Arg108 is the residue to look at first. It sits on a helix of the HEPN domain-containing protein from an Elusimicrobiota bacterium, the target here, with Arg105 and Lys107 close by in sequence, so this patch is rich in positive charge. Farther along the chain come Glu112, which is acidic, and Tyr113, a broad aromatic surface. What should a small binder put against such a mixture? Every structure here is a model, and each verdict on binding is computed from how a structure prediction model rated the interface; nothing is measured.

Target sequence: MEQKENLRELLAQGRLKPHKATAQGIGKLFAVVERDLVDAKVEGISLDRRFTIAYNVALQAGRALLAAEGYRTSGQAHHATIFQALRNLLGQEHHHLLDYMDDCRSKRNLAEYMGTEIASKQETEELIEEAQSFADLARSLIRRNYPHLLV

The starting binder has three helices. An acidic loop before the third faces the target's basic residues, while helices 1 and 3 supply most of the greasy contacts.

Starting binder sequence: SRERERLLRRFERTAELFERILEAGRRGEESEEARELKEERRDDDDDDDAFSIDNLEKMIKILRRLIAKLQ

Backbone model:
Amino acid sequence: MEQKENLRELLAQGRLKPHKATAQGIGKLFAVVERDLVDAKVEGISLDRRFTIAYNVALQAGRALLAAEGYRTSGQAHHATIFQALRNLLGQEHHHLLDYMDDCRSKRNLAEYMGTEIASKQETEELIEEAQSFADLARSLIRRNYPHLLV
Amino acid sequence: SRERERLLRRFERTAELFERILEAGRRGEESEEARELKEERRDDDDDDDAFSIDNLEKMIKILRRLIAKLQ
């Protein structure tokens, strides 16, 4: 009940829209996820680039899961809305991971503003691991609940 | 070191700027500084909520932690 009310607020605000996902659309999002997971592990690029790429993995995996659940973001705060909507849709056991990803959003925003490396090597490597785990979770939930979207 | 001190001053300046913007935002006002930052941020591919009250609070916390580590 509480999760339905929060989603209704996002819909009423125009931050979420109903969306009918296709297997092609989900496939394109996961193609980006897989490419960016490889790229985030390239040690020849700066930490802030690796961190940003790993954040994008989580963002696109979140978009794929949200689309499978029947929604897309619209209007303001697109990144925050993805994690907020998923927090309302997924069980409490996943909230720590979603909150972690929202914290990474803020760190990425600061890094882009400052033009310098804000995240440490340890924080960057942690995000790469957590983004992989989140992408695996998203794929597993879609396979379980919406198998027609994974071809 | 000289690079450490330069970075520390840069982080302190940025935190103070964000704190001023945050305080004005909490009063329901948009400071000239906030308007200028939003105008500088032209690329719609980025997080369009980057300078919200919530995100400013989080970025200030990150900066203050980094400042503490450099001191």

This design is the first template. Whenever a variant is predicted to bind better, it becomes the next template.

Problem: The edit is Leu63 to Met, in binder helix 3. Leu63 packs against the target's Leu110. Does a longer, more flexible greasy side chain serve as well?

Solution: The edit is predicted to be harmful, and the template stays. Met63 still packs against Leu110, so the listed contact doesn't explain the loss. One possibility is that flexible methionine settles less firmly there than leucine.

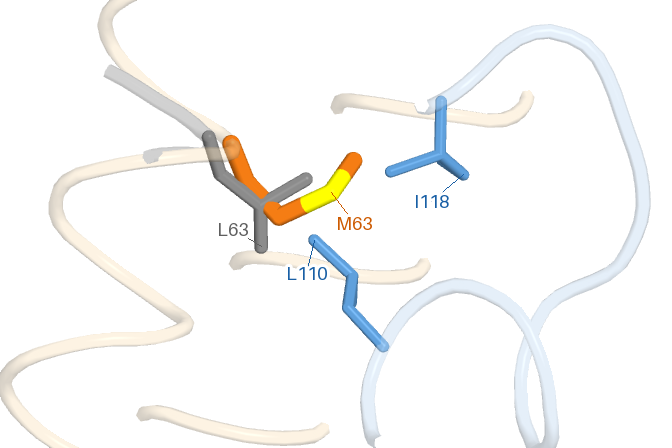
Leu63 to Met beside target residues Leu110 and Ile118, with the old side chain gray, the new one orange and the target blue. These views use one predicted model apiece and draw its polar contacts as dashes; the text follows the consensus of the predictions, so the two can differ.

Problem: Two edits come together, Leu17 to Tyr in helix 1 and Asp44 to Ile at the end of helix 2. Leu17 only grazes the target's Tyr113, and Asp44 has no lasting contact. What can change at positions that do so little?

Solution: A predicted gain, and this variant becomes the template. Yet Tyr17 still only brushes Tyr113, and Ile44 touches nothing steadily. Elsewhere, the binder's Arg41 now packs on Tyr113, while Asp48 loses its hydrogen bond to the backbone of His78. The contacts don't clearly account for the gain, and the edits can't be credited separately.

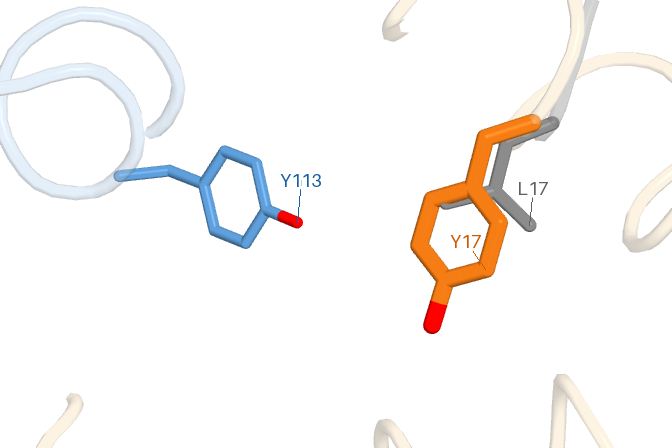
Leu17 to Tyr near the target's Tyr113.

Problem: Helix 1 takes three edits: Leu7 to Asn, Arg10 to Ile and Thr14 to Ser. Leu7 skims Thr116. Arg10 hydrogen-bonds to the backbone of Met114 and packs on that residue, while Thr14 packs on Tyr113 and Met114. How much of this survives?

Solution: A large predicted loss, so the template stands. Asn7 still skims Thr116, Ile10 merely grazes Met114, and Ser14 keeps Met114 but not Tyr113. Isoleucine's side chain cannot hydrogen-bond, which probably contributes, though three simultaneous edits leave the blame shared.

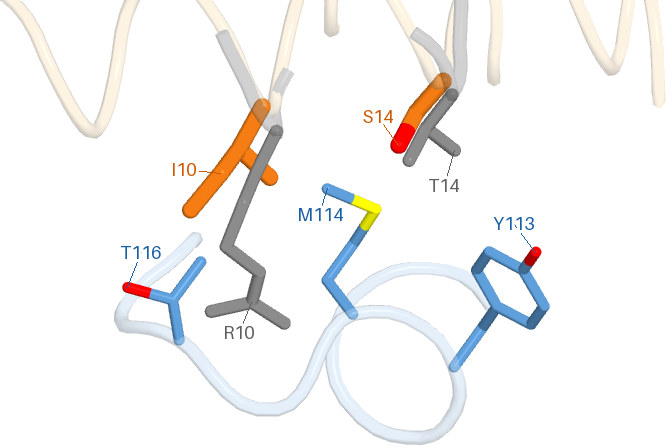
Thr14 to Ser and Arg10 to Ile near target residues Tyr113, Met114 and Thr116.

Problem: The edit is Asp46 to Gly, in the acidic loop. Asp46 hydrogen-bonds to the target's His79 and forms a salt bridge with Arg108. Can the loop do without this side chain?

Solution: It is predicted to be harmful, and the template is kept. Gly46 only grazes His79. Asp45 picks up a salt bridge with Arg108, and Ile44 gains a backbone hydrogen bond to Arg108 and packing on Glu112, but the prediction still falls. Glycine has no charge to offer Arg108, a likely reason.

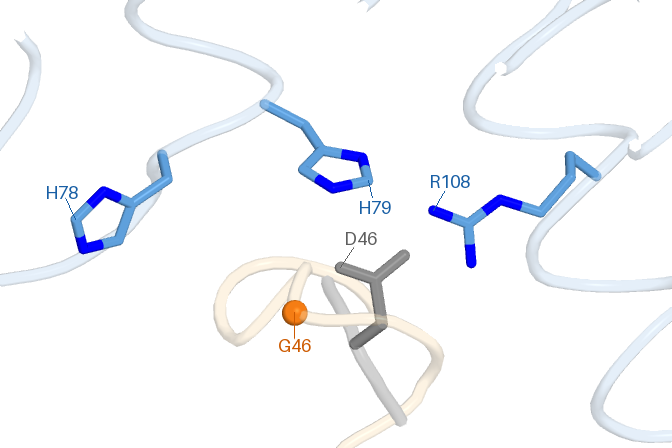
Asp46 to Gly near target residues His78, His79 and Arg108.

Problem: Now Arg41 to Ala, in helix 2, is paired with Asp45 to Thr, in the loop. Arg41 packs on Tyr113; Asp45 has no steady partner. Is either side chain needed?

Solution: The pair brings a large predicted loss, and the template is unchanged. The model no longer settles on a trustworthy placement for the binder, so there are no new contacts to read. Losing arginine's long side chain from Tyr113 may matter, but this variant can't separate the two edits.

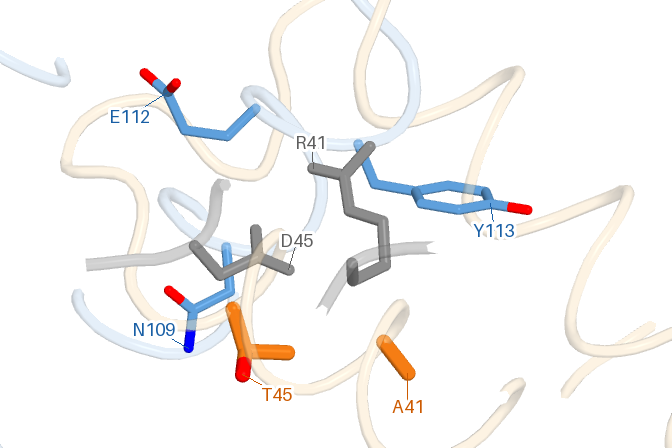
Arg41 to Ala and Asp45 to Thr, laid onto the earlier design's pose, near target residues Asn109, Glu112 and Tyr113.

Problem: Asp46 to Gly returns, joined by Glu30 to Gln in the loop between helices 1 and 2. Glu30 has no steady target contact, while Asp46 still holds His79 and Arg108. Does the company change the answer?

Solution: Another predicted loss, and the template remains. Gln30 touches nothing lasting, and Gly46 just brushes His79. Ile44 makes a backbone hydrogen bond to Arg108 and packs on Asn109 and Glu112. As before, the missing negative charge is a plausible cause.

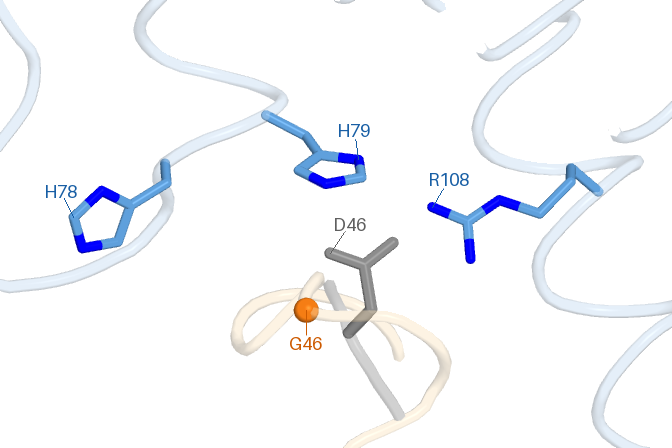
Asp46 to Gly near target residues His78, His79 and Arg108.

Problem: Three edits arrive at once: Glu19 to Arg in helix 1, and Asp45 to Thr and Asp48 to Glu in the loop. Glu19 and Asp45 lack steady contacts. Asp48 packs on Gln76 and hydrogen-bonds to the backbone of Ala77. What does the reworked loop find?

Solution: A predicted gain, and the template moves on to this variant. Thr45 hydrogen-bonds to Asn109 and Glu112. Glu48 pairs backbone to backbone with Ala77, packs on it and hydrogen-bonds to His78. Asp49 now forms a salt bridge with Arg15, and Ile44 packs on Tyr113, as Arg41 lets go of it. Arg19 still touches nothing steadily. Neutral threonine avoids the repulsion an aspartate would feel beside Glu112, which may help, but the edits share the credit.

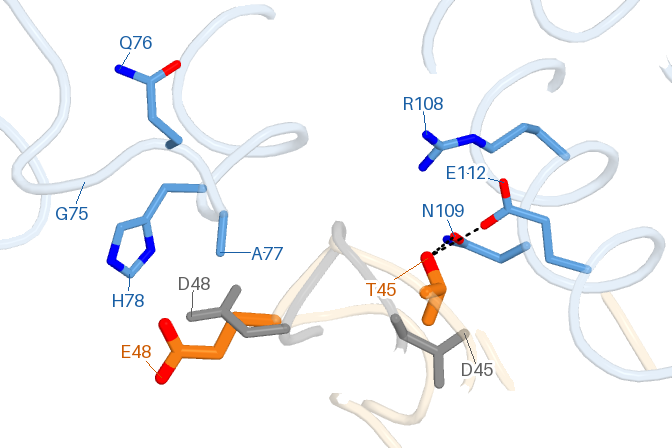
Asp48 to Glu and Asp45 to Thr near target residues Gly75, Gln76, Ala77, His78, Arg108, Asn109 and Glu112.

Problem: Tyr17 to Phe in helix 1 is combined with Asp49 to Val in the loop. Tyr17 grazes Tyr113, and Asp49 has its salt bridge with Arg15. What happens when a hydroxyl and a charge both go?

Solution: A large predicted loss; the template holds. The model gives no reliable placement, so the new contacts stay unknown. Valine cannot form a salt bridge with Arg15, which is a reasonable suspect, though the phenylalanine may be at fault too.

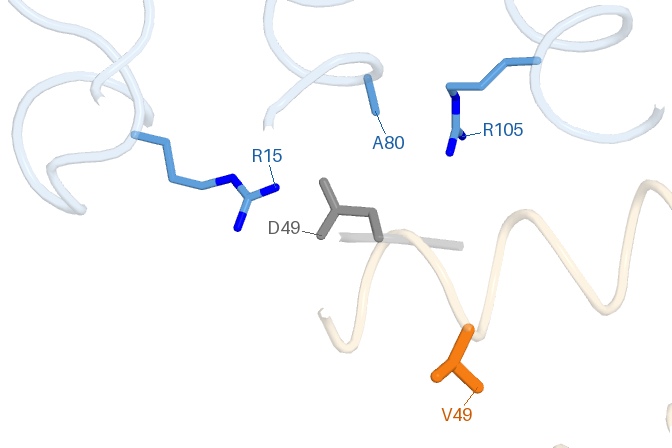
Asp49 to Val, laid onto the earlier design's pose, near target residues Arg15, Ala80 and Arg105.

Problem: Asp46 to Gly is tried alone on the newer template. Asp46 keeps its hydrogen bond to His79 and its salt bridge with Arg108, but it also lies near Glu112, a like charge. Might removing it now bring relief?

Solution: No, it is predicted to be harmful, and the template stays. Gly46 skims Gln76, Ala77 and His79. Thr45 gives up its hydrogen bonds to Asn109 and Glu112, packing on Asn109 and making a backbone hydrogen bond to Arg108 instead. The lost attraction to Arg108 seems to outweigh any relief near Glu112.

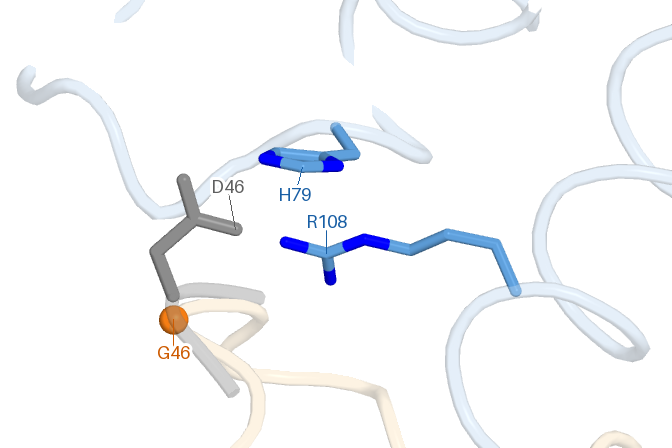
Asp46 to Gly near target residues His79 and Arg108.

Problem: The edit is Glu16 to Ala, in helix 1. Glu16 makes no steady contact with the target. Can a residue that touches nothing still matter?

Solution: Yes: a predicted gain, and the variant becomes the template. Ala16 touches nothing either, but its neighbor Tyr17 now packs fully on Tyr113. Thr45 packs on Glu112, while dropping its hydrogen bond to Asn109. The effect is presumably indirect, and the contacts don't show how it arises.

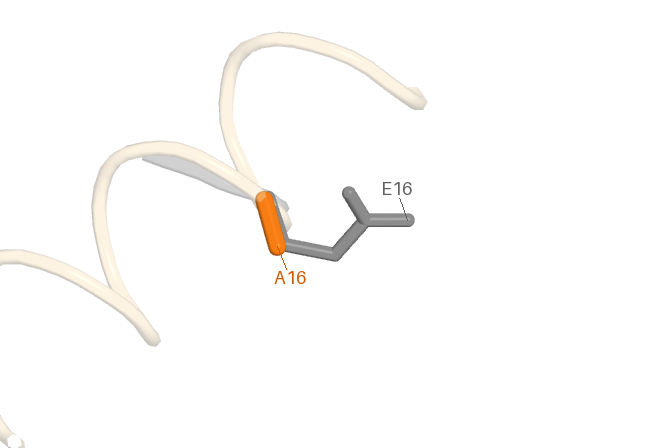
Glu16 to Ala in helix 1, with no target residue close enough to be drawn.

Problem: Three edits meet here: Lys38 to Arg and Arg41 to Ala in helix 2, and Asp46 to Gly in the loop. Lys38 and Arg41 have no steady contacts in this template. Asp46 pairs with Arg108 and sits near Glu112. What does the combination cost?

Solution: A large predicted loss, and the template is retained. No dependable placement emerges, so new contacts can't be described. Losing Asp46's charge fits the pattern so far, but the size of the drop can't be assigned to any one edit.

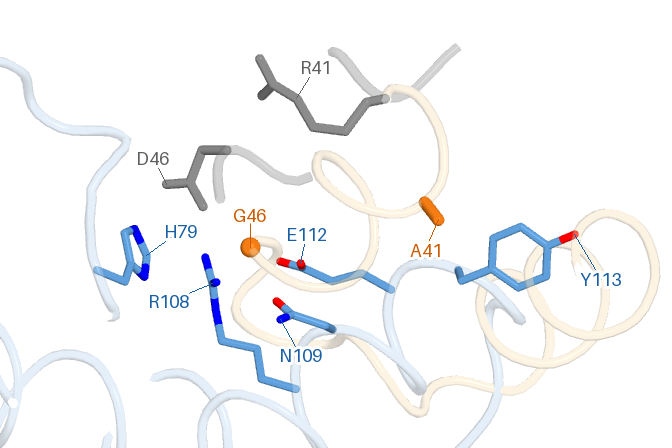
Asp46 to Gly and Arg41 to Ala, laid onto the earlier design's pose, near target residues His79, Arg108, Asn109, Glu112 and Tyr113.

Problem: Asp46 to Gly stands alone once more, against the current template. The aspartate holds Arg108 by a salt bridge, with Glu112 nearby. Does the improved surround make it dispensable?

Solution: It does not; the edit is predicted to be harmful, and the template survives. Gly46 makes a backbone hydrogen bond to His79, and Thr45 makes one to Arg108. Against that, Tyr17 no longer packs on Tyr113, and Thr45 loses Glu112. Backbone hydrogen bonds apparently don't replace the charge pairing.

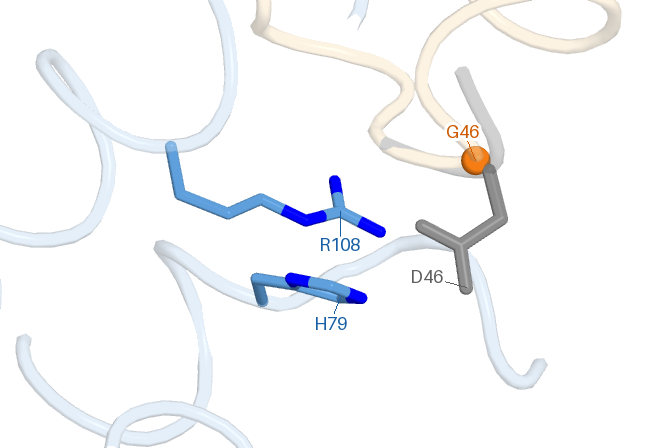
Asp46 to Gly near target residues His79 and Arg108.

Problem: Asp46 to Gly now comes with Glu36 to Gln in helix 2 and Lys61 to Ala in helix 3. Glu36 and Lys61 lack steady target contacts; Asp46 has its salt bridge with Arg108. Do the companions rescue the glycine?

Solution: A predicted loss again, with no change of template. Gln36 and Ala61 remain without steady contacts, and Gly46 grazes Gln76, Ala77, His79 and Arg108. Arg41 packs on Tyr113, but Tyr17 and Ile44 leave it. The absent aspartate charge again offers a likely reason, though the other edits may contribute.

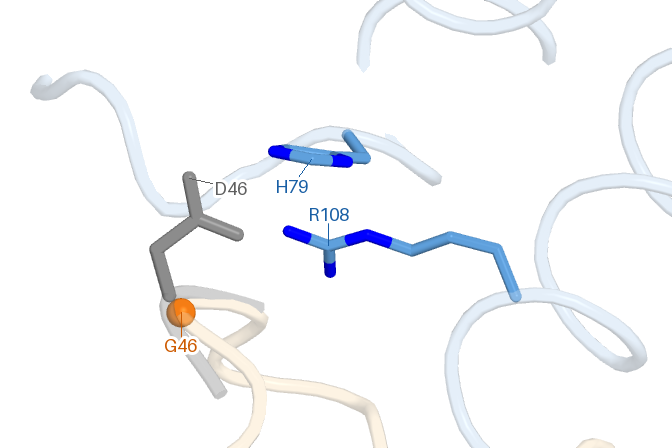
Asp46 to Gly near target residues His79 and Arg108.

Problem: Two greasy positions change, Phe18 to Met in helix 1 and Leu66 to Val in helix 3. Phe18 packs on Tyr113, and Leu66 packs on Ile118. Is any hydrophobic side chain good enough?

Solution: Not by this prediction, which shows a large loss; the template stays put. Met18 still packs on Tyr113, but Val66 barely reaches Ile118. Tyr17 also leaves Tyr113, although Thr45 gains hydrogen bonds to Arg108 and Asn109. Valine is smaller than leucine, which may explain the weaker reach, but the two edits aren't separated.

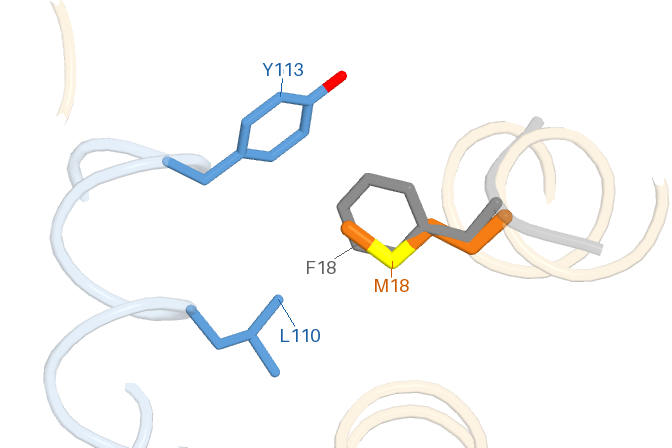
Phe18 to Met near target residues Leu110 and Tyr113.

Problem: Arg41 to Ala is made alone, in helix 2. In this template Arg41 has no steady target contact. Is it therefore free to go?

Solution: Far from it: the edit brings a large predicted loss, and the template is kept. The model finds no reliable placement, so there are no contacts to compare. Nothing in the template's contacts explains why this arginine matters so much.

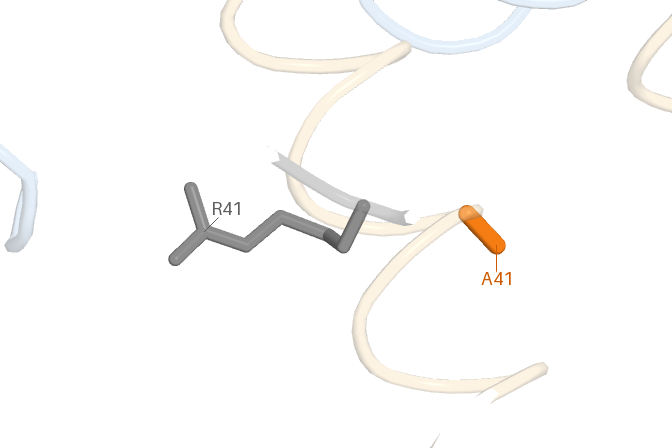
Arg41 to Ala, laid onto the earlier design's pose, with no target residue close enough to be drawn.

Problem: Arg2 to Glu in helix 1 joins Arg41 to Ala and Asp46 to Gly. Arg2 and Arg41 have no steady contacts, while Asp46 pairs with Arg108. What does this trio do?

Solution: A predicted loss, though not a large one, and the template stays. Glu2 finds no steady partner, Ala41 grazes Tyr113, and Gly46 skims Gln76, Ala77 and His79. Thr14 and Tyr17 stop packing on Tyr113. Losing the Asp46 charge probably hurts, but why this trio fares less badly than Arg41 to Ala alone is unclear.

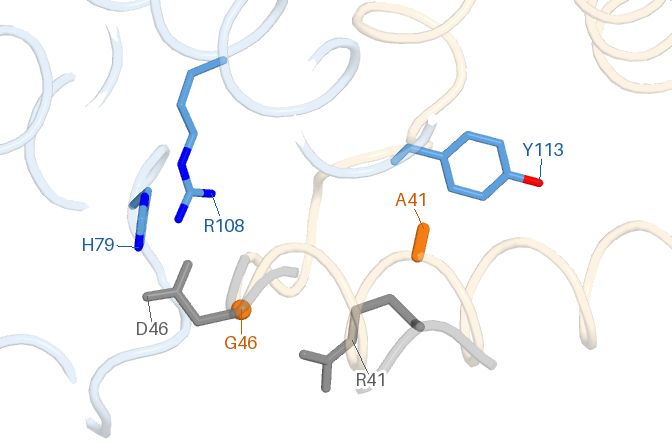
Asp46 to Gly and Arg41 to Ala near target residues His79, Arg108 and Tyr113.

The overall best is the template that came from Glu16 to Ala. It also carries Tyr17, Arg19, Ile44, Thr45 and Glu48, and its predicted gain over the starting design is large.

Final binder sequence: SRERERLLRRFERTAAYFRRILEAGRRGEESEEARELKEERRDITDDEDAFSIDNLEKMIKILRRLIAKLQ

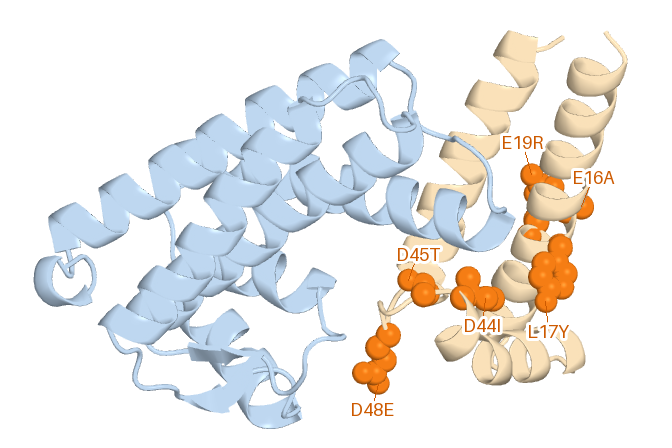
The whole final complex, with the target pale blue, the binder pale orange and the side chains that differ from the start shown as orange spheres.

So what does this target want from a binder? The predictions favor an acidic loop against its basic patch. Asp46 is the clearest case: glycine there is predicted to be harmful every time, alone or in company, so keep a negative charge facing Arg108. Asp47 meets Arg105 in the same way, and Asp49 meets Arg15, though Asp47 was never varied and Asp49 only alongside Tyr17.

Acid is not wanted everywhere. Beside Glu112, a neutral, polar threonine at position 45 appears in the best design, and Glu48 suits the stretch at Ala77 and His78. Both came in with other edits, so their separate worth is open.

Around Tyr113, Leu110 and Ile118, the predictions favor well-fitted greasy and aromatic side chains: Tyr17, Phe18 and Ile44 near Tyr113, Leu63 on Leu110, and Leu66 on Ile118. Of these, only Leu63 was tested alone, and methionine did worse. Arg10 and Thr14 are best left in place near Met114, with the doubt that they changed together. In helix 3, Lys58 offers a positive charge to Asp102 and Asp103, but it was never varied.

Finally, don't judge a residue by its contacts alone. Arg41 to Ala is predicted to be harmful in every variant that carries it, even where the arginine touches nothing steadily, while Glu16 to Ala is predicted to be helpful without touching the target at all.